# Shaping a nanobody against a GIY-YIG domain

The target is a GIY-YIG domain-containing protein. Its binding site combines an exposed stretch of strand, an adjoining loop and a helical surface bearing both charged and hydrophobic side chains.

Target sequence: METYSVYIITNKPKGVLYIGVTKDLKRRIRQHKNKVHPTTFSARYNLNILVYFENHEEKESALLREKRIKKWNRDWKVELIEKTNPNWEDLISEIK

Starting nanobody: EVQLVESGGGLVQAGGSLRLSCVASGINIDRHPIAWYRQPPGNERDWVATILGSIADYADSVKGRFTVSRDNAKNTLYLQMNSLEPEDTATYYCWDFRNAIWGQGTLVTVSS

The two are predicted to dock like this:
């Protein structure tokens, strides 16, 4: 089963947040950590700690979820992270 | 082993109400974002509602008519469906976003 990931990265606990979608989460997070695209928002703010992810079976579901989360106020985004990851740990080792 | 088991589906007349249950095992529903999806006959699954913490989010087509809630002591997610319409006819599923697991589904049929 092919899945799509909606994910959130940051630079530090309660730091700057970036929400993205990818079909290869491990590769995408490595790209963020290596700054493969150095002029992007995430590279400029050193956003490379994976603090949240969700699996979606279909691309359209992932894109809708990403769009909705991006419109949330910051407090909701922080609550989403802290309910699943209260210590803001890097979840890269949890990607299967 | 993670399992999600939906129940509470059935036949209801338009304008009626039903409450669906999704019982989880192997996970703590308080710590996982869980969603309700539905699959109308002959169509793909559509997102209905998601809950985690104090955040409940709804598809526009059900907002104001459906309410998602949970009982952490029973590790159970609920979907209260009011003012049902024939277009709400579907098999309703729970989805665990972290483990990528569906339940088996429960059929809701809304007659006119």
């Amino acid at each position: 089963m092919e899945t799509y990931s909606v994910y959130i990265i940051t630079n530090k606990p309660k730091g700057v947040l970036y929400i993205g979608v990818t079909k290869d989460l491990k590769r995408r997070i490595r790209q963020h950590k290596n700054k493969v695209h150095p002029t992007t928002f995430s590279a400029r703010y050193n956003l490379n700690i994976l603090v949240y992810f969700e699996n979606h079976e279909e691309k359209e579901s992932a894109l809708l979820r990403e769009k909705r989360i991006k419109k949330w106020n910051r407090d909701w985004k922080v609550e989403l992270i802290e309910k699943t990851n209260p210590n803001w740990e890097d979840l890269i080792s949890e990607i299967k | 082993e993670v399992q999600l088991v939906e129940s509470g589906g059935g036949l209801v007349q338009a304008g009626g109400s039903l409450r669906l249950s999704c019982v989880a095992s192997g996970i703590n529903i308080d710590r996982h974002p869980i969603a309700w999806y539905r699959q109308p006959p002959g169509n793909e699954r559509d997102w209905v509602a998601t809950i985690l913490g104090s955040i409940a989010d709804y598809a526009d087509s059900v907002k104001g008519r459906f309410t998602v809630s949970r009982d952490n002591a029973k590790n159970t997610l609920y979907l209260q469906m009011n003012s049902l319409e024939p277009e709400d006819t579907a098999t309703y599923y729970c989805w665990d976003f972290r483990n990528a697991i569906w339940g088996q589904g429960t059929l809701v049929t809304v007659s006119s």

All structures and binding outcomes here are computed predictions, not laboratory measurements. Residues are numbered sequentially along each chain, without an antibody numbering scheme.

Initially, the binder's CDR3 lies along target residues F53 to H56, while CDR2 meets the helices around target R68, W76 and K83. Each candidate is made from, and compared with, the best design so far, called the working design.

## The CDR2 and CDR3 contacts

In the computational screen, I55G+F97L is predicted to weaken binding. In CDR2, I55 rests against target W72, W76 and E79, and glycine gives up all three contacts. In CDR3, L97 retains the phenylalanine's packing against target E54 and H56 and its backbone hydrogen bonds to N55. Two polar contacts appear elsewhere, but the lost hydrophobic packing probably outweighs them, although neither substitution is tested alone.

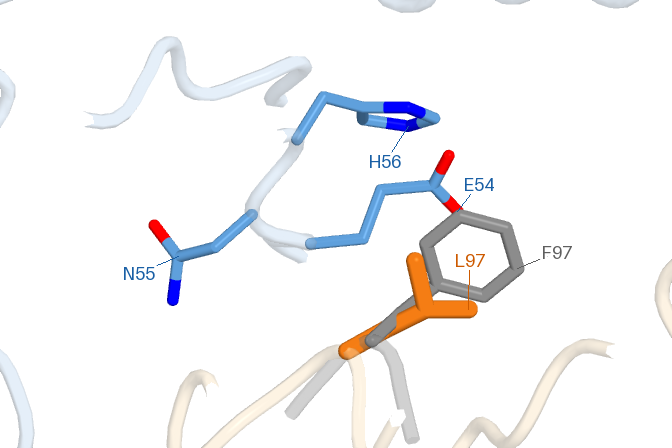
F97L beside target E54, N55 and H56, with the old side chain gray, the new one orange and target residues blue. Throughout, dashed lines are the polar contacts of just the one model drawn; the discussion ignores those that don't recur across predictions.

Under Y58F+R98I, predicted affinity falls sharply. Binder Y58 hydrogen-bonds to target R68 through its backbone, which phenylalanine could also do. R98 lies against target F53 and hydrogen-bonds to its backbone, a bond that isoleucine's side chain cannot make. This makes R98I the likelier cause, but the candidate has no reliable pose to inspect.

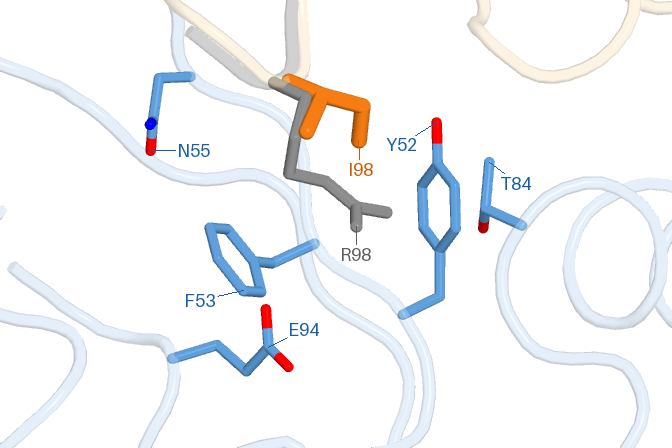
R98I near target Y52, F53, N55 and E94.

Swapping in L52V+D57E is expected to make the nanobody a stronger binder. The smaller V52 keeps target L80 but releases K83 and T84. Where D57 forms a salt bridge with target R68, the longer glutamate reaches R65, lies against R68 and W72, and hydrogen-bonds to W72. Elsewhere, binder R45 and Y58 lose polar contacts, while binder R70 escapes a like-charge approach to target K83. The glutamate's reach plausibly helps, though the credit cannot be divided. Both substitutions enter the working design.

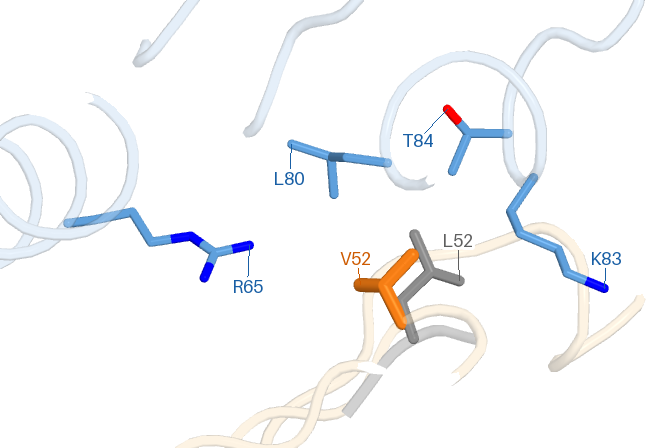
L52V among target R65, L80, K83 and T84.

As a variant of this working design, G53R+A100N is predicted to bind far more weakly. Binder G53 only grazes target E79 and K83, and A100 sits against target N55. Both substitutions enlarge a small residue near the target, so crowding is possible, but no dependable pose emerges.

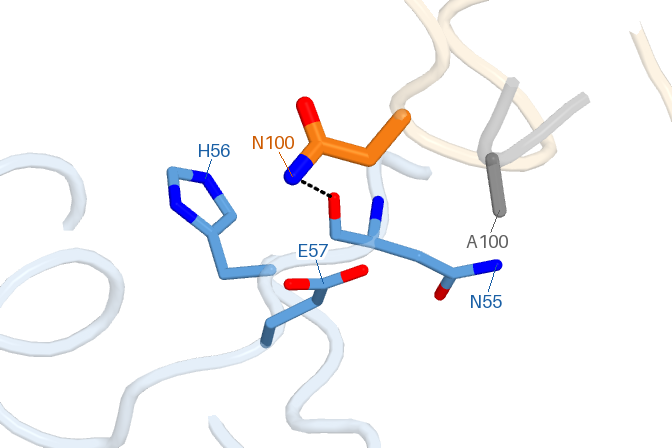
A100N beside target N55, H56 and E57.

## CDR1 and the strand edge

The screen predicts that I29V leaves binding about the same. Neither side chain makes a lasting target contact from this CDR1 position, so trimming one carbon appears to matter little. The working design keeps I29.

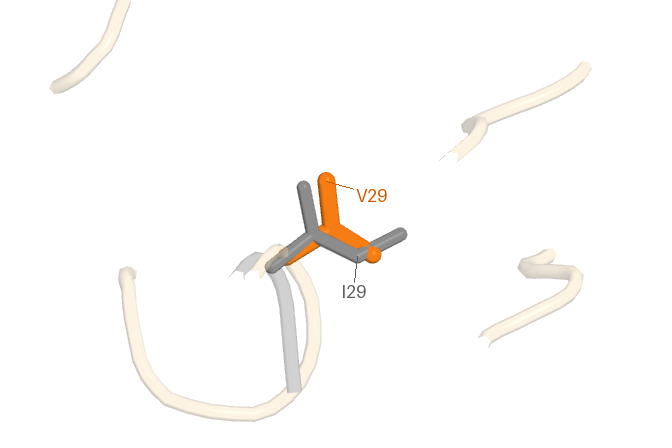
I29V, with no target residue close enough to be drawn.

With I55Q+R98S, computed affinity drops steeply. Glutamine puts a polar amide where isoleucine meets the two target tryptophans, and serine is much shorter than the arginine lying along target F53. Either could be costly, and the model cannot place this candidate with confidence.

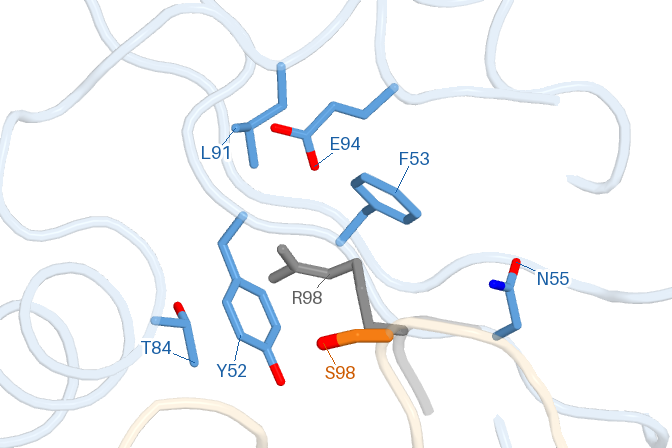
R98S laid onto the earlier design's pose, near target F53, N55 and E94.

Introducing A100N alone is expected to leave a much weaker binder. The alanine's methyl group fits against target N55, whereas the asparagine variant yields no trustworthy pose. A larger, polar group seems poorly tolerated here. This substitution could by itself account for the outcome of G53R+A100N.

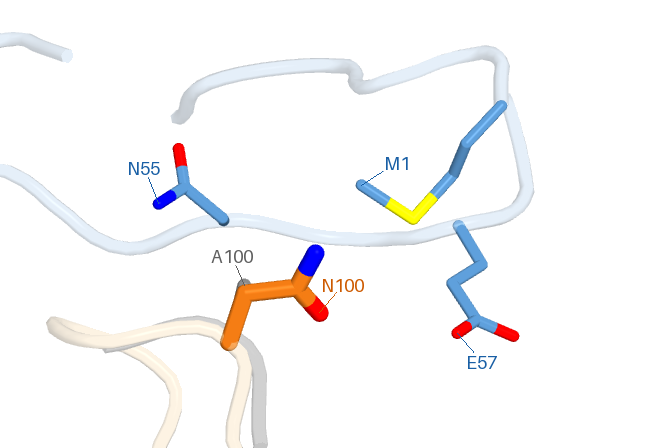
A100N near target M1, N55 and E57.

Relative to the working design, F97Y is a stronger binder in the prediction. Tyrosine preserves the packing against target E54 and H56 and the backbone bonds to N55, while binder P33 gains a contact with target T84. The added hydroxyl may suit these polar surroundings, but it has no identified partner, so the contacts do not fully explain the gain. Y97 is carried forward.

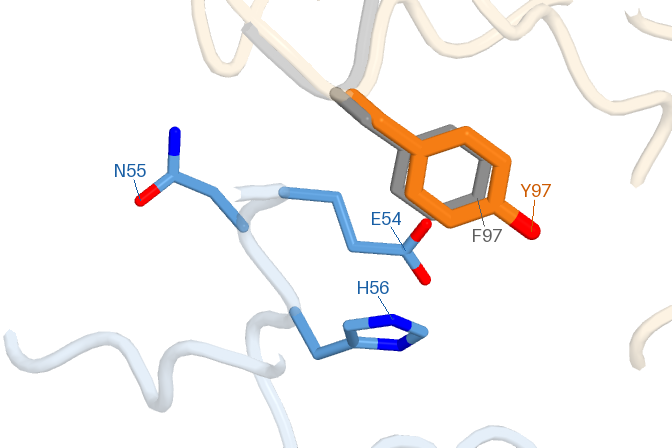
F97Y beside target E54, N55 and H56.

In the screen, R98F is predicted to weaken binding. Phenylalanine still lies against target F53 and keeps the backbone bond to N55, but loses arginine's hydrogen bond to the F53 backbone. With acidic target E94 also nearby, this position seems to need a polar, positively charged tip as well as bulk.

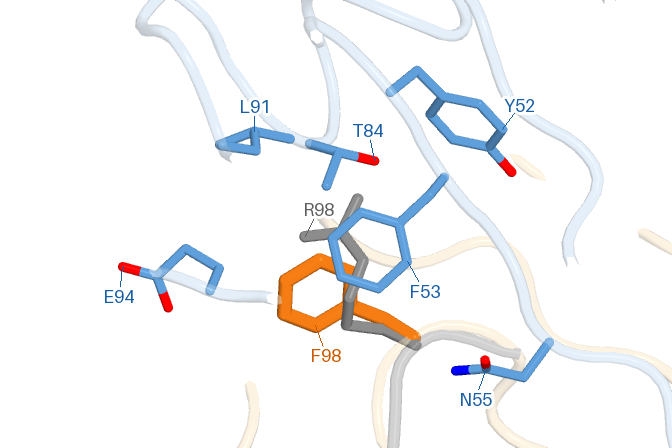
R98F near target F53, N55 and E94.

## The basic patch and the CDR3 pair

Under E57L in the binder, modelled affinity declines. The glutamate's salt bridge to target R65 and its contacts with R68 and W72 disappear. The nanobody adopts a different pose, with leucine against target K83 and P86. The carboxylate therefore appears to help fix the binder's orientation on the basic patch.

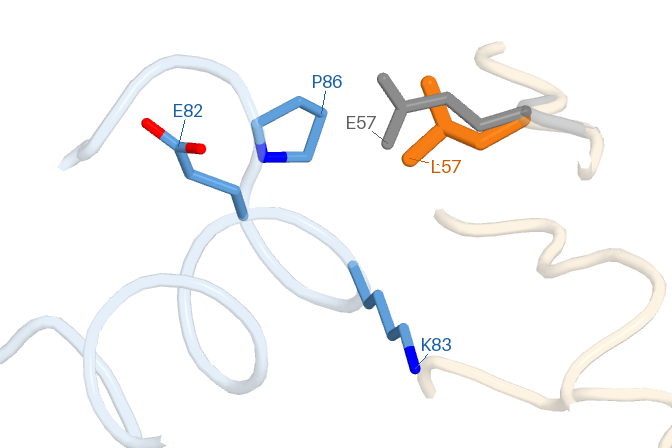
E57L near target E82, K83 and P86, with the old binder laid onto the new pose.

Swapping in Y97G+R98Y is expected to give a far weaker binder. Both positions keep their backbone bonds to target N55, but glycine loses the packing against E54 and H56. Y98 touches target F53 and E94 without bonding to the F53 backbone. Binder P33 also shifts from target Y52 and T84 to E54, and binder D46 approaches the like-charged target E58. Backbone pairing evidently needs support from the side chains.

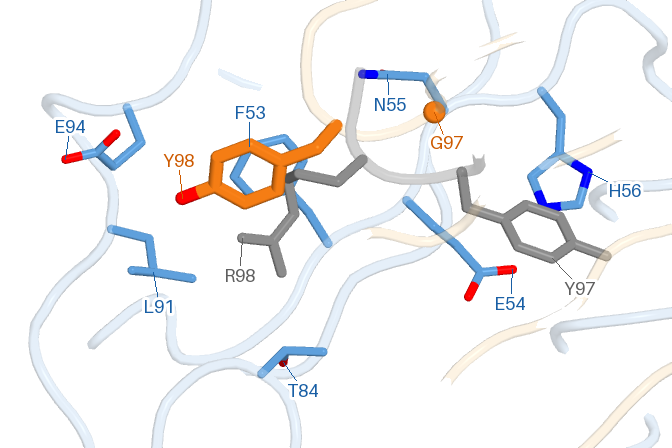
Y97G+R98Y beside target F53, E54, N55, H56 and E94.

As a variant of the working design, E57R+Y97R is predicted to bind much less well. The first substitution reverses the charge facing target R65 and R68, and the second removes the ring lying against target E54 and H56. Repulsion is a reasonable suspect, but without a credible pose the two effects remain unresolved.

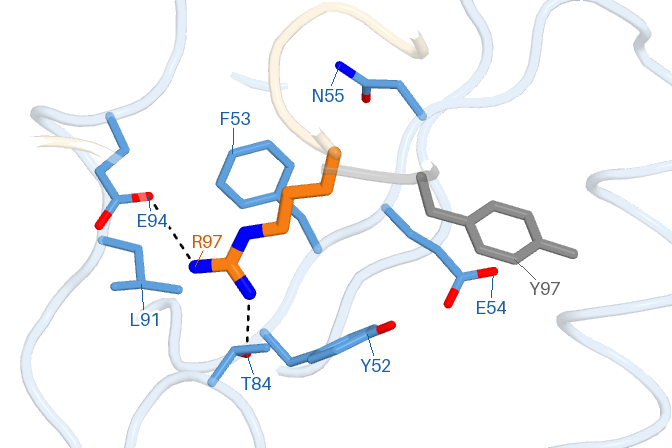
Y97R near target F53, E54, N55 and E94.

## Between the strand and the helices

The screen predicts that P33T strengthens binding. In CDR1, proline rests against target Y52 and T84, whereas threonine hydrogen-bonds to Y52. A small side chain with a hydroxyl can engage the tyrosine's polar end, which apparently outweighs the lost packing, including a marginal contact between binder V52 and target K83. T33 joins the working design.

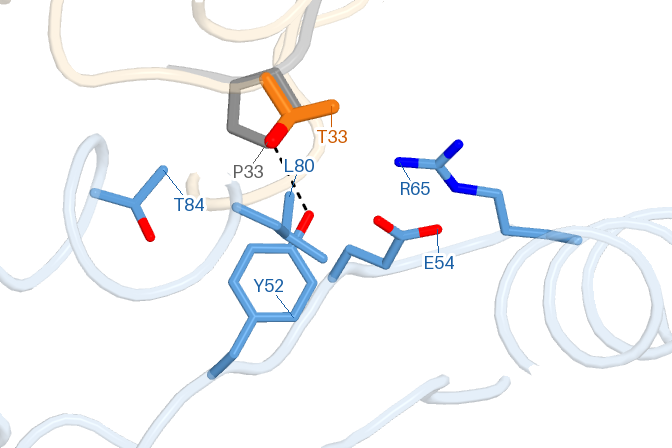
P33T near target Y52, E54 and T84.

Under G53R alone, predicted affinity moves far downward. Arginine presses against target E79 and K83, which glycine only brushes, but forms no salt bridge. Binder H32 gains a backbone bond to target K83, while T33 loses its bond to target Y52. The added bulk may displace the neighboring CDR1, so more contact need not mean a better fit.

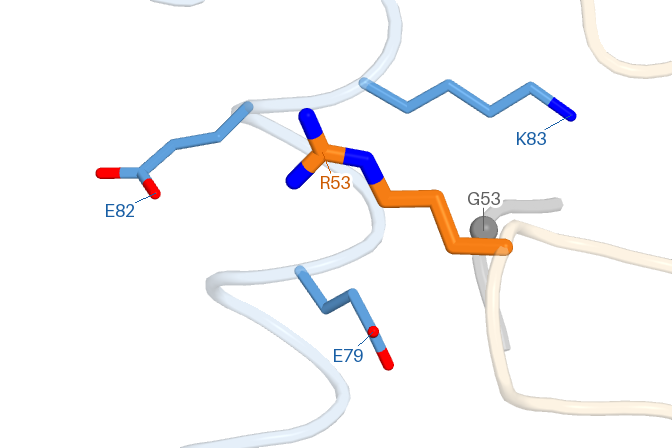
G53R beside target E79, E82 and K83.

Swapping in T33P+Y97L is expected to leave a weaker binder. Proline trades the hydrogen bond to target Y52 for packing, undoing the previous gain. Leucine keeps the tyrosine's contacts with target E54, N55 and H56, and any cost of its own cannot be separated from the reversion.

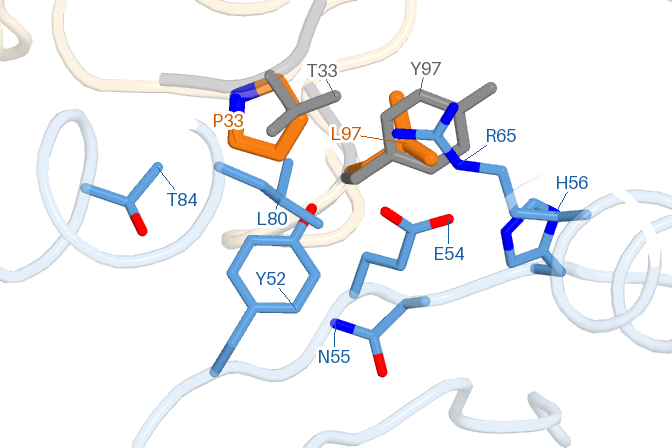
T33P+Y97L near target Y52, E54, N55 and H56.

Compared with the working design, S54F is predicted to bind about equally well. Binder S54 hydrogen-bonds to target E79 through both backbone and side chain. Phenylalanine keeps the backbone bond and exchanges the other for packing against target W76 and E79, apparently an even trade. S54 stays.

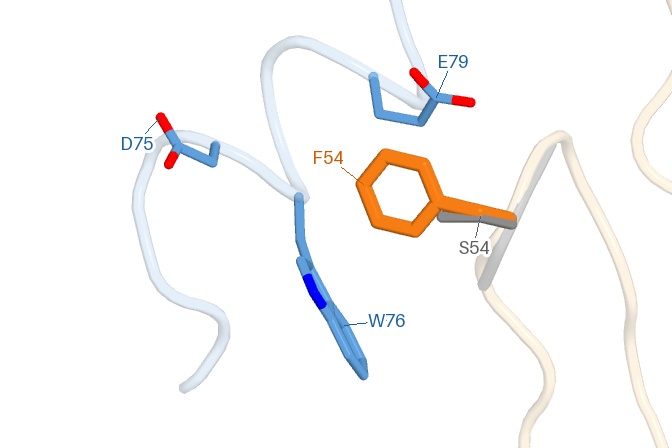
S54F beside target D75, W76 and E79.

## The assembled interface

The best design carries P33T+L52V+D57E+F97Y. It is predicted to bind far better than the starting nanobody, and its interface is modelled with confidence.

Final nanobody: EVQLVESGGGLVQAGGSLRLSCVASGINIDRHTIAWYRQPPGNERDWVATIVGSIAEYADSVKGRFTVSRDNAKNTLYLQMNSLEPEDTATYYCWDYRNAIWGQGTLVTVSS

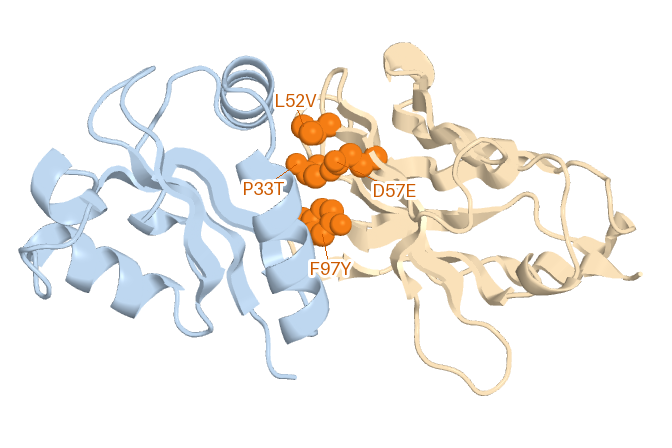
The whole final complex, with the target pale blue, the binder pale orange and the side chains that differ from the start as orange spheres.

Along the target strand, the predictions favor backbone pairing with N55, supported by suitable CDR3 side chains. Binder position 97 does best with tyrosine against target E54 and H56. Position 98 favors arginine, which in the final model lies along target F53 and forms a salt bridge with E94. Position 100 prefers compact alanine to asparagine. In CDR1, threonine at 33 supplies a hydrogen bond to target Y52.

On the helical side, the predictions favor glutamate at binder position 57, bridging target R65 and R68 and hydrogen-bonding to W72. The best design pairs it with hydrophobic side chains, V52 against target L80 and I55 against target W72 and W76. Binder positions 29 and 54 tolerate the alternatives tried.

The changes to avoid, by these predictions, are added bulk at binder positions 53 and 100, loss of the negative charge at 57 and replacement of R98. Removing the side chain at 55 or 97 also looks unfavorable, although that evidence comes only from paired substitutions.